# Mutating a nanobody against a DUF1508 domain-containing protein

Target, a DUF1508 domain-containing protein from Actinomycetes (possibly a single domain of it): MFNFKVTPDGQGSYVVSAGTRDILIWEKTAKNRSVSNLMEAFTMQDAYSLAHAASKRQGLFTGSLSDFESQCDMEIVAEDEPDPTNPDR

Starting nanobody, numbered sequentially along the chain: QVQLVESGGGLVQAGDSLRLSCAASGRNLSNALMAWFRQAPGKEREFVAAIFMSEDDPYYADSVRGRFTISKDNAKNTVNLRMNSLKSEDTAIYYCAALLYFYDSSSGPTKAVTYWGQGTQVTVSS

Computed backbone of the complex, before any changes:
Amino acid sequence: MFNFKVTPDGQGSYVVSAGTRDILIWEKTAKNRSVSNLMEAFTMQDAYSLAHAASKRQGLFTGSLSDFESQCDMEIVAEDEPDPTNPDR
Amino acid sequence: QVQLVESGGGLVQAGDSLRLSCAASGRNLSNALMAWFRQAPGKEREFVAAIFMSEDDPYYADSVRGRFTISKDNAKNTVNLRMNSLKSEDTAIYYCAALLYFYDSSSGPTKAVTYWGQGTQVTVSS
């Protein structure tokens, strides 16, 4: 799964995991979205749109992609490796 | 860096079965999206199948659904493609791909990268 740390403006962060079901839904949100295009080039816009689709399906966000982009910070999270900003260090 | 090595290609007859394997090394792939692509002569590379190493729900292109099965072995860091009922249209170079993200020690944010294997030839004769 892809993991995204989402920080809505003025709120605490949450982590959303995007799996196969989220990719299938995400593909239907625009004509240029596909697993093929994602594998050829994974852009920050792809990351935001995928995180948005996963957040909506999982009940963590309500609103359009434009709302999500304007109201949230987002980063891709590697769960199996140390975060370089880990405060425990 | 990630290295992907495909194997199992060859010359077969229409209707035959073949199993491709992709061995991955160099980094933890537990969160990777693993995929098979193929490219026939004179055509653009096309998606075949994908699976997350962290899930059991595969995804297929319509042209191969029901004939091909993607599977994984997390312990061996491998992804396989079992191809049944092969047709001449399946003739192509088959590529393994891995989309993953990791911490880059030279930058703060996590970075997403797709790695590609060198490919293995599958030829299906009529």

All structures and effects described here came from computational prediction, and none was measured.

1. The first step combined N28R in CDR1 with G108K in CDR3. Asn28 grazed the target's Asp80 and Glu81, while Gly108 had no lasting contact. Predicted affinity fell, and the starting design was kept. Neither new side chain engaged the target firmly, and the binder's Arg27 lost its salt bridge to Glu81, which may have contributed.

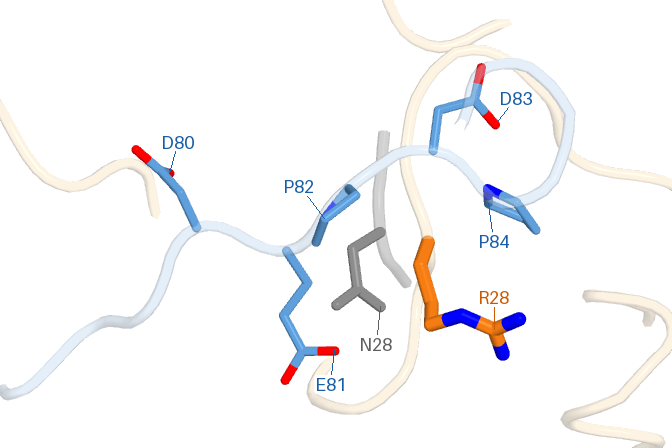
N28R near target residues Asp80 to Pro84, with the old side chain in gray, the new one in orange and the target's residues in blue. Each close-up shows one of several predicted models, with close polar atoms joined by dashes; the description keeps to bonds found in a majority of the models.

2. S54P in CDR2 was paired with Y101R in CDR3. Ser54 hydrogen-bonded to the backbone of the target's Met1; Tyr101 bonded to Met1 and Asn3 and lay against Phe2, Ile76, Val77 and Ala78. Predicted affinity fell sharply, and the binder could no longer be placed reliably. Proline lacks serine's hydroxyl, and arginine brings charge to a largely nonpolar patch, so either could have been responsible.

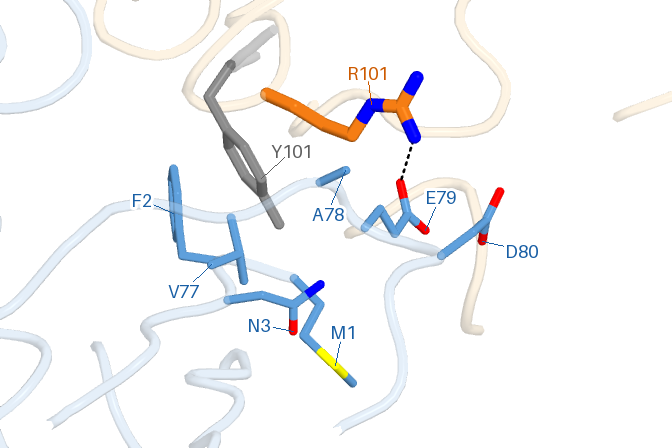
Y101R beside the target's Met1, Phe2, Asn3, Val77 and Ala78.

3. Next came D57E in CDR2 and L99E in CDR3. Asp57 touched the target's Thr20 and bonded to it through its own backbone, while Leu99 sat among Phe2, Leu38, Met39 and Phe42. The pair caused a large fall in predicted affinity and left no dependable model of the complex. Burying a carboxylate among those hydrophobic residues was the likelier problem, though the mutations were not separated.

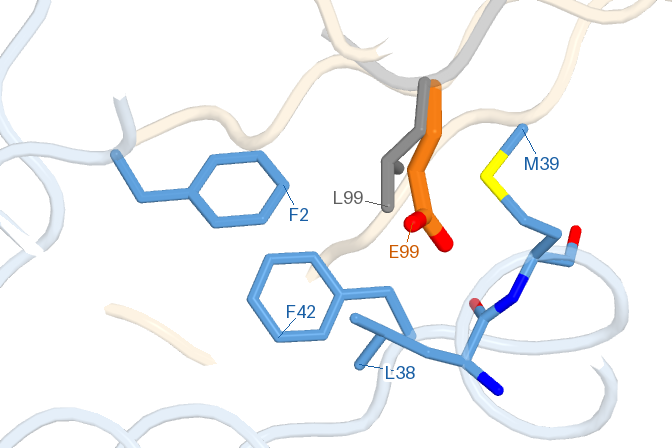
L99E laid onto the earlier design's pose, among the target's Phe2, Leu38, Met39 and Phe42.

4. Y59I replaced a CDR2 tyrosine that contacted the target's Leu24, Glu27 and Val35 and hydrogen-bonded to Glu27. Predicted affinity rose, making this the best design so far. Ile59 settled against the helical residues Thr20, Ile23 and Leu24. A compact aliphatic side chain apparently suited that surface well enough to outweigh losing both the hydrogen bond and Arg27's salt bridge to the target's Glu81.

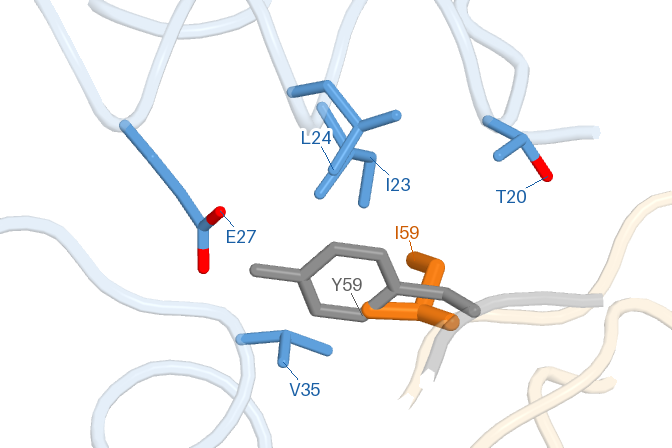
Y59I with the target's Thr20, Ile23, Leu24, Glu27 and Val35.

5. With Ile59 in place, F52Q changed the CDR2 ring that covered the target's Met1, Phe2, Gly19 and Ile23. The fall in predicted affinity was large. Gln52 still touched Gly19 and gained a hydrogen bond to Thr20, but the other contacts went, as did that between the binder's Leu33 and the target's Phe2. The polar bond was probably poor payment for the lost hydrophobic burial.

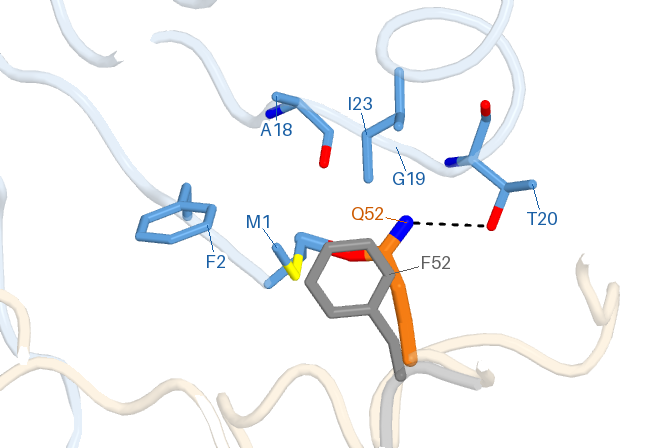
F52Q next to the target's Met1, Phe2, Gly19, Thr20 and Ile23.

6. This step joined N28T in CDR1 to Y103S in CDR3. Asn28 now hydrogen-bonded to the target's Asp80, and Tyr103 only brushed Ala78 and Pro82. Predicted affinity held about level, so neither mutation was adopted. Both replacements made only glancing contact, while the backbones of the binder's Ser30 and Asn31 picked up bonds to Glu79. This edge of the interface seemed able to trade one interaction for another.

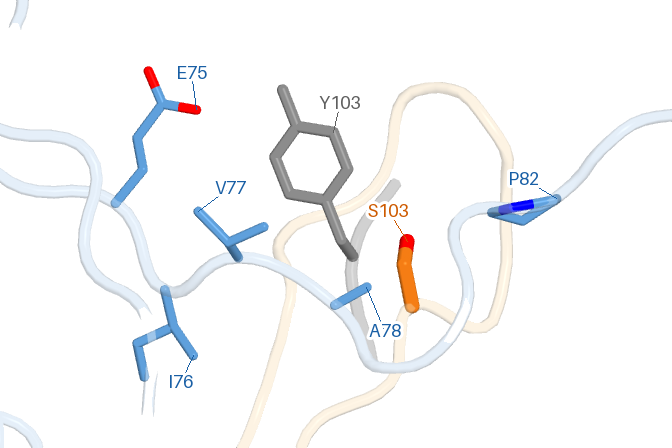
Y103S near the target's Ile76, Val77, Ala78 and Pro82.

7. D57L and Y101Q were made together. Asp57 lay against the target's Thr20, and Tyr101 contacted Phe2, Ile76, Val77 and Ala78 while bonding to the Asn3 backbone. Predicted affinity rose, and both were carried forward. Leu57 preserved the Thr20 contact and backbone bond, and Gln101 kept everything except Val77. Nearby, the binder's Phe52, Leu99 and Tyr103 gained contacts with Thr20, Leu38 and Glu81, respectively. Slightly better seating may explain the gain, but neither mutation could be credited alone.

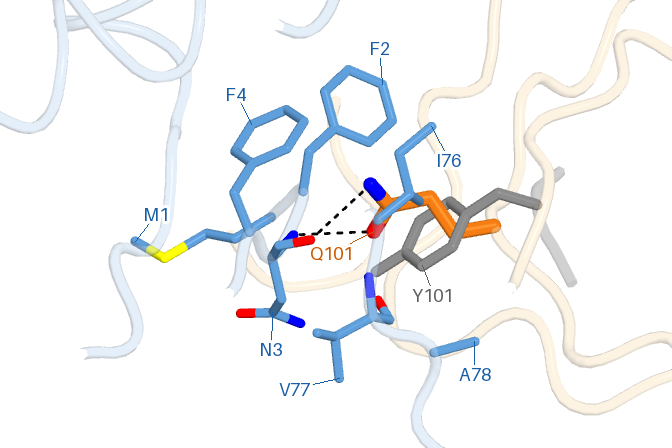
Y101Q among the target's Phe2, Asn3, Ile76, Val77 and Ala78.

8. T114A shortened a CDR3 threonine that rested on the target's Met39 and hydrogen-bonded to its backbone. This lowered predicted affinity. Ala114 still touched Met39 but could not make the bond, and the salt bridge from framework Arg45 to the target's Glu40 also disappeared. The hydroxyl probably helped to hold the binder against this helix.

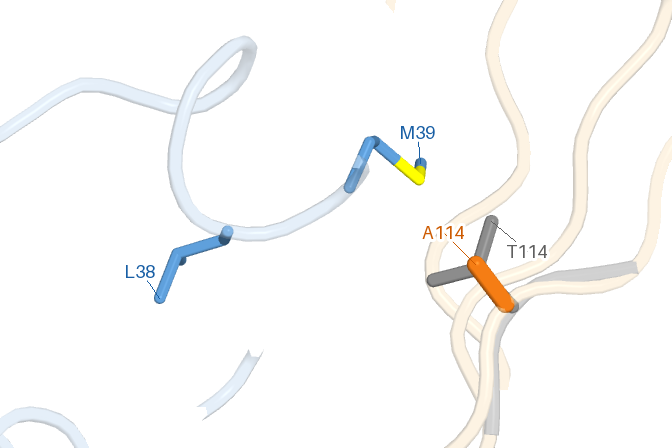
T114A beside the target's Leu38 and Met39.

9. F52W enlarged the ring lying over the target's Met1, Phe2, Gly19, Thr20 and Ile23. Predicted affinity dropped steeply. Trp52 reached the same residues, so its contacts did not explain the result. The binder's Leu33 again lost touch with the target's Phe2, suggesting that the bulkier indole disturbed the surrounding fit.

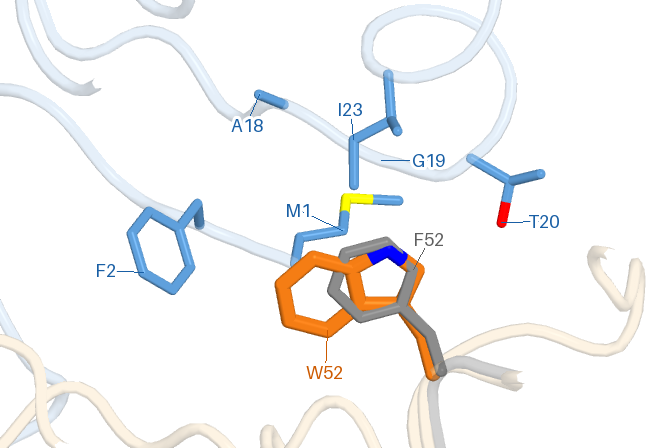
F52W over the target's Met1, Phe2, Gly19, Thr20 and Ile23.

10. F52I was combined with T114P, altering both that ring and the threonine bonded to the target's Met39. Together they brought a large fall in predicted affinity. Ile52 missed the target's Phe2 and Ile23, Pro114 made no hydrogen bond and hardly reached Met39, and the binder's Ser54 lost its bond to Met1. Both sites looked weakened, so the cost could not be divided between them.

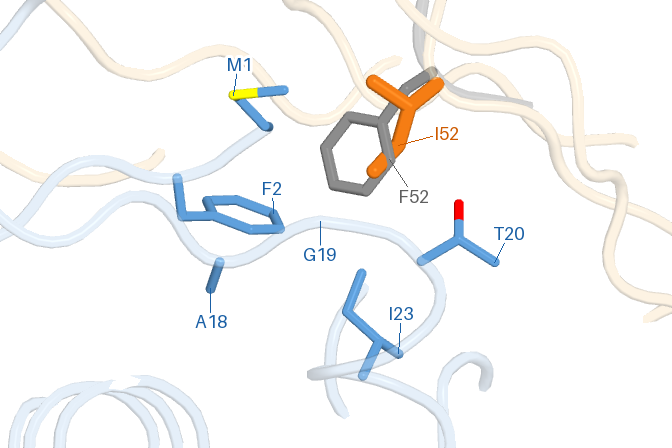
F52I with the target's Met1, Phe2, Gly19, Thr20 and Ile23.

11. R27I in CDR1 accompanied L99F. Arg27 formed a salt bridge with the target's Asp80 at this point, and Leu99 lay among Phe2, Leu38, Met39 and Phe42. Predicted affinity fell far below that of the best design so far. Ile27 made no lasting contact. Phe99 kept leucine's neighbors, but the binder's Tyr103 and Thr110 lost contacts along the target's Val77 to Glu81 loop. Crowding by the ring, the missing salt bridge or both could have been the cause.

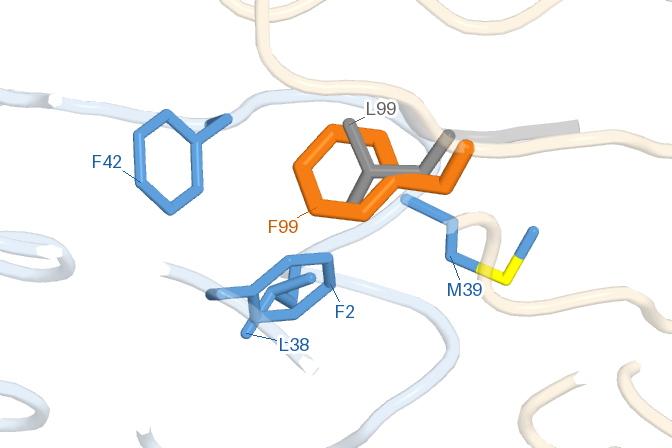
L99F among the target's Phe2, Leu38, Met39 and Phe42.

12. L57E put an acid back at the position touching the target's Thr20. Predicted affinity was essentially unchanged, and Leu57 stayed. Glu57 made the same contact and backbone hydrogen bond, which would explain why the side chain mattered little. In hindsight, this pointed toward L99E as the damaging mutation in step 3.

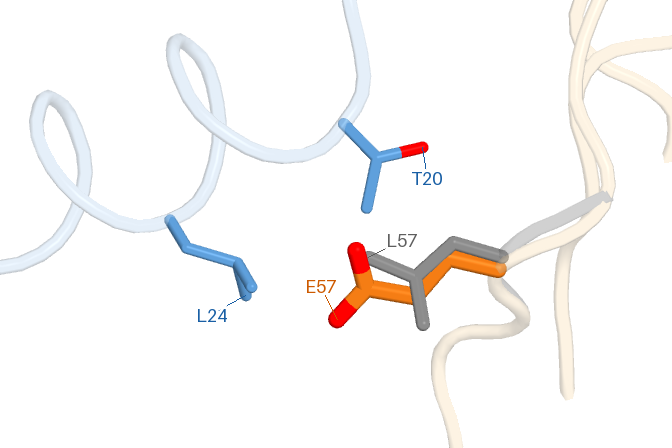
L57E beside the target's Thr20 and Leu24.

13. L99I moved only the branch point of the side chain nestled among the target's Phe2, Leu38, Met39 and Phe42. Predicted affinity fell steeply, and no trustworthy binding position emerged. There were no new contacts to inspect, but since the two residues are similarly hydrophobic, this site probably demanded leucine's particular shape.

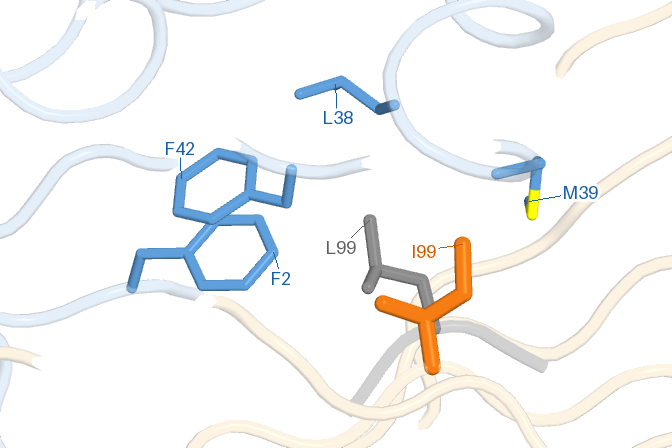
L99I with the target's Phe2, Leu38, Met39 and Phe42.

14. I59W placed a large aromatic where isoleucine touched the target's Thr20 and Leu24. A sharp fall in predicted affinity followed. Trp59 added Ile23 and Val35 to those contacts, but framework Phe37 and Phe47 lost the target's Glu40 and Ser36, respectively. The indole may have propped the framework away from that helix, consistent with isoleucine also having done better than tyrosine here.

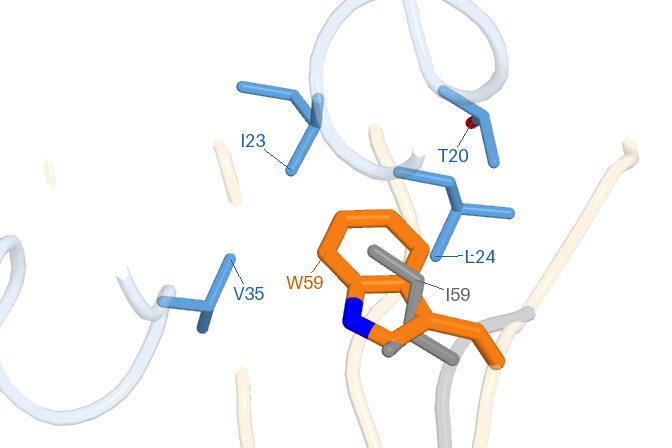
I59W against the target's Thr20, Ile23, Leu24 and Val35.

15. A50L extended a CDR2 alanine that made no consistent contact with the target. Predicted affinity fell by a wide margin. Leu50 reached the target's Val35, but the binder's Leu99 lost Leu38 and its Tyr103 lost Glu81. There was probably too little room for leucine without shifting the rest of the interface.

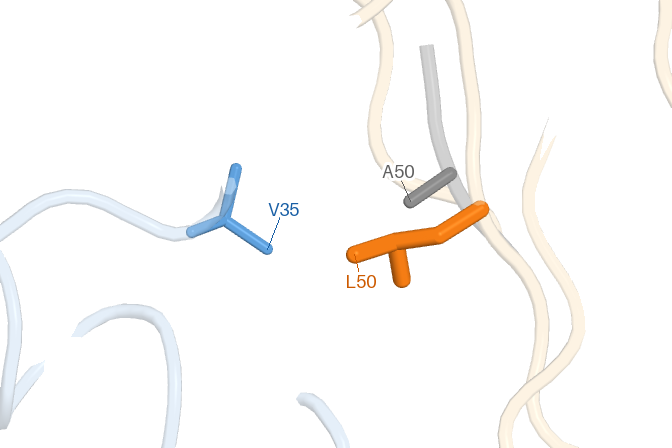
A50L facing the target's Val35.

16. Q101F exchanged the glutamine that contacted the target's Phe2, Ile76 and Ala78 and bonded to the Asn3 backbone. Predicted affinity rose, giving a new best design so far. Phe101 gave up that bond and Ala78, but lay among Phe2, Phe4, Phe42, Ile76 and Val77. Neither tyrosine nor glutamine had reached Phe4 or Phe42, so a ring without a polar tip seemed to enter this hydrophobic cluster more deeply.

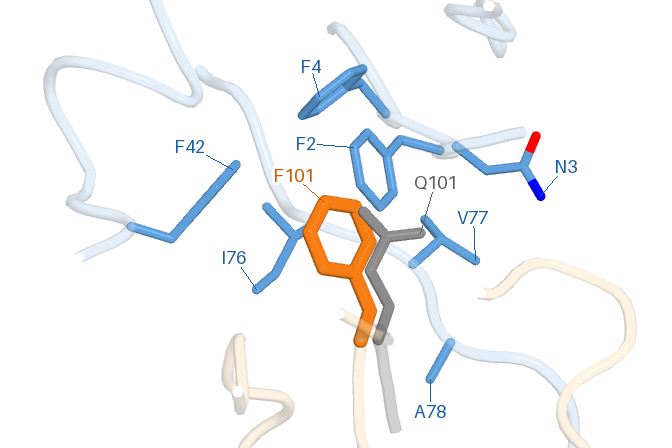
Q101F among the target's Phe2, Phe4, Phe42, Ile76 and Val77.

17. G26Y in CDR1 was paired with A112T in CDR3. Gly26 had no persistent contact, and Ala112 touched the target's Phe42. Predicted affinity fell, and the pair was dropped. Tyr26 reached the target's Pro82, Thr112 stayed against Phe42, and CDR3 gained contacts with Glu79. However, the binder's Leu99 lost Leu38 and its Phe101 lost Phe4. Central packing may have been traded for peripheral contacts, though the responsible mutation was not isolated.

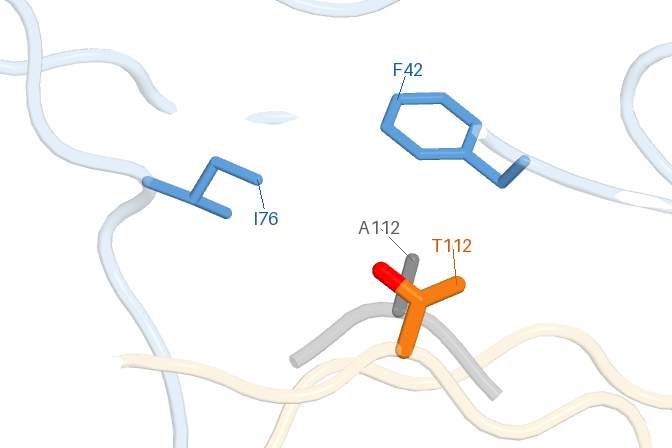
A112T beside the target's Phe42 and Ile76.

The best design overall came from step 16 and carried D57L, Y59I and Y101F, the last reached by way of glutamine. Its interface was modelled with confidence, and its predicted affinity was far above that of the starting nanobody.

Final sequence: QVQLVESGGGLVQAGDSLRLSCAASGRNLSNALMAWFRQAPGKEREFVAAIFMSEDLPIYADSVRGRFTISKDNAKNTVNLRMNSLKSEDTAIYYCAALLFFYDSSSGPTKAVTYWGQGTQVTVSS

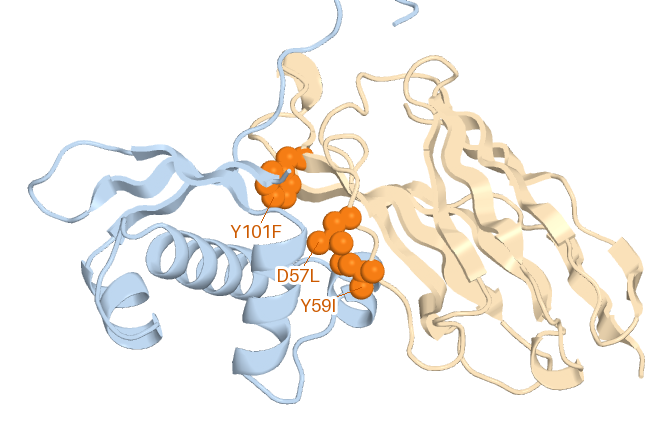
The whole final complex, with the target in pale blue, the binder in pale orange and the side chains that differ from the start as orange spheres.

For this target, the predictions favored closely fitted hydrophobic side chains. In CDR3, they preferred Leu99 among the target's Phe2, Leu38, Met39 and Phe42, with Phe101 reaching toward Phe4 and Ile76. In CDR2, they preferred Phe52 over the target's Met1, Phe2 and Ile23, and a compact Ile59 against Thr20, Leu24 and Val35. Thr114's hydroxyl appeared worth keeping for its bond to the Met39 backbone, whereas binder position 57 accepted leucine or glutamate. Framework Phe37, Arg45 and Phe47 lined the target's Val35 to Glu40 helix throughout the retained designs but were never mutated.

The predictions argued against extra bulk at binder positions 50, 52 and 59, a polar replacement at 52, and even isoleucine at 99. Charge at 99 or 101 and proline at 54 or 114 also looked unfavorable, although these were tried only in pairs. Additional contacts were no guarantee of higher predicted affinity, especially when they came at the expense of the existing fit.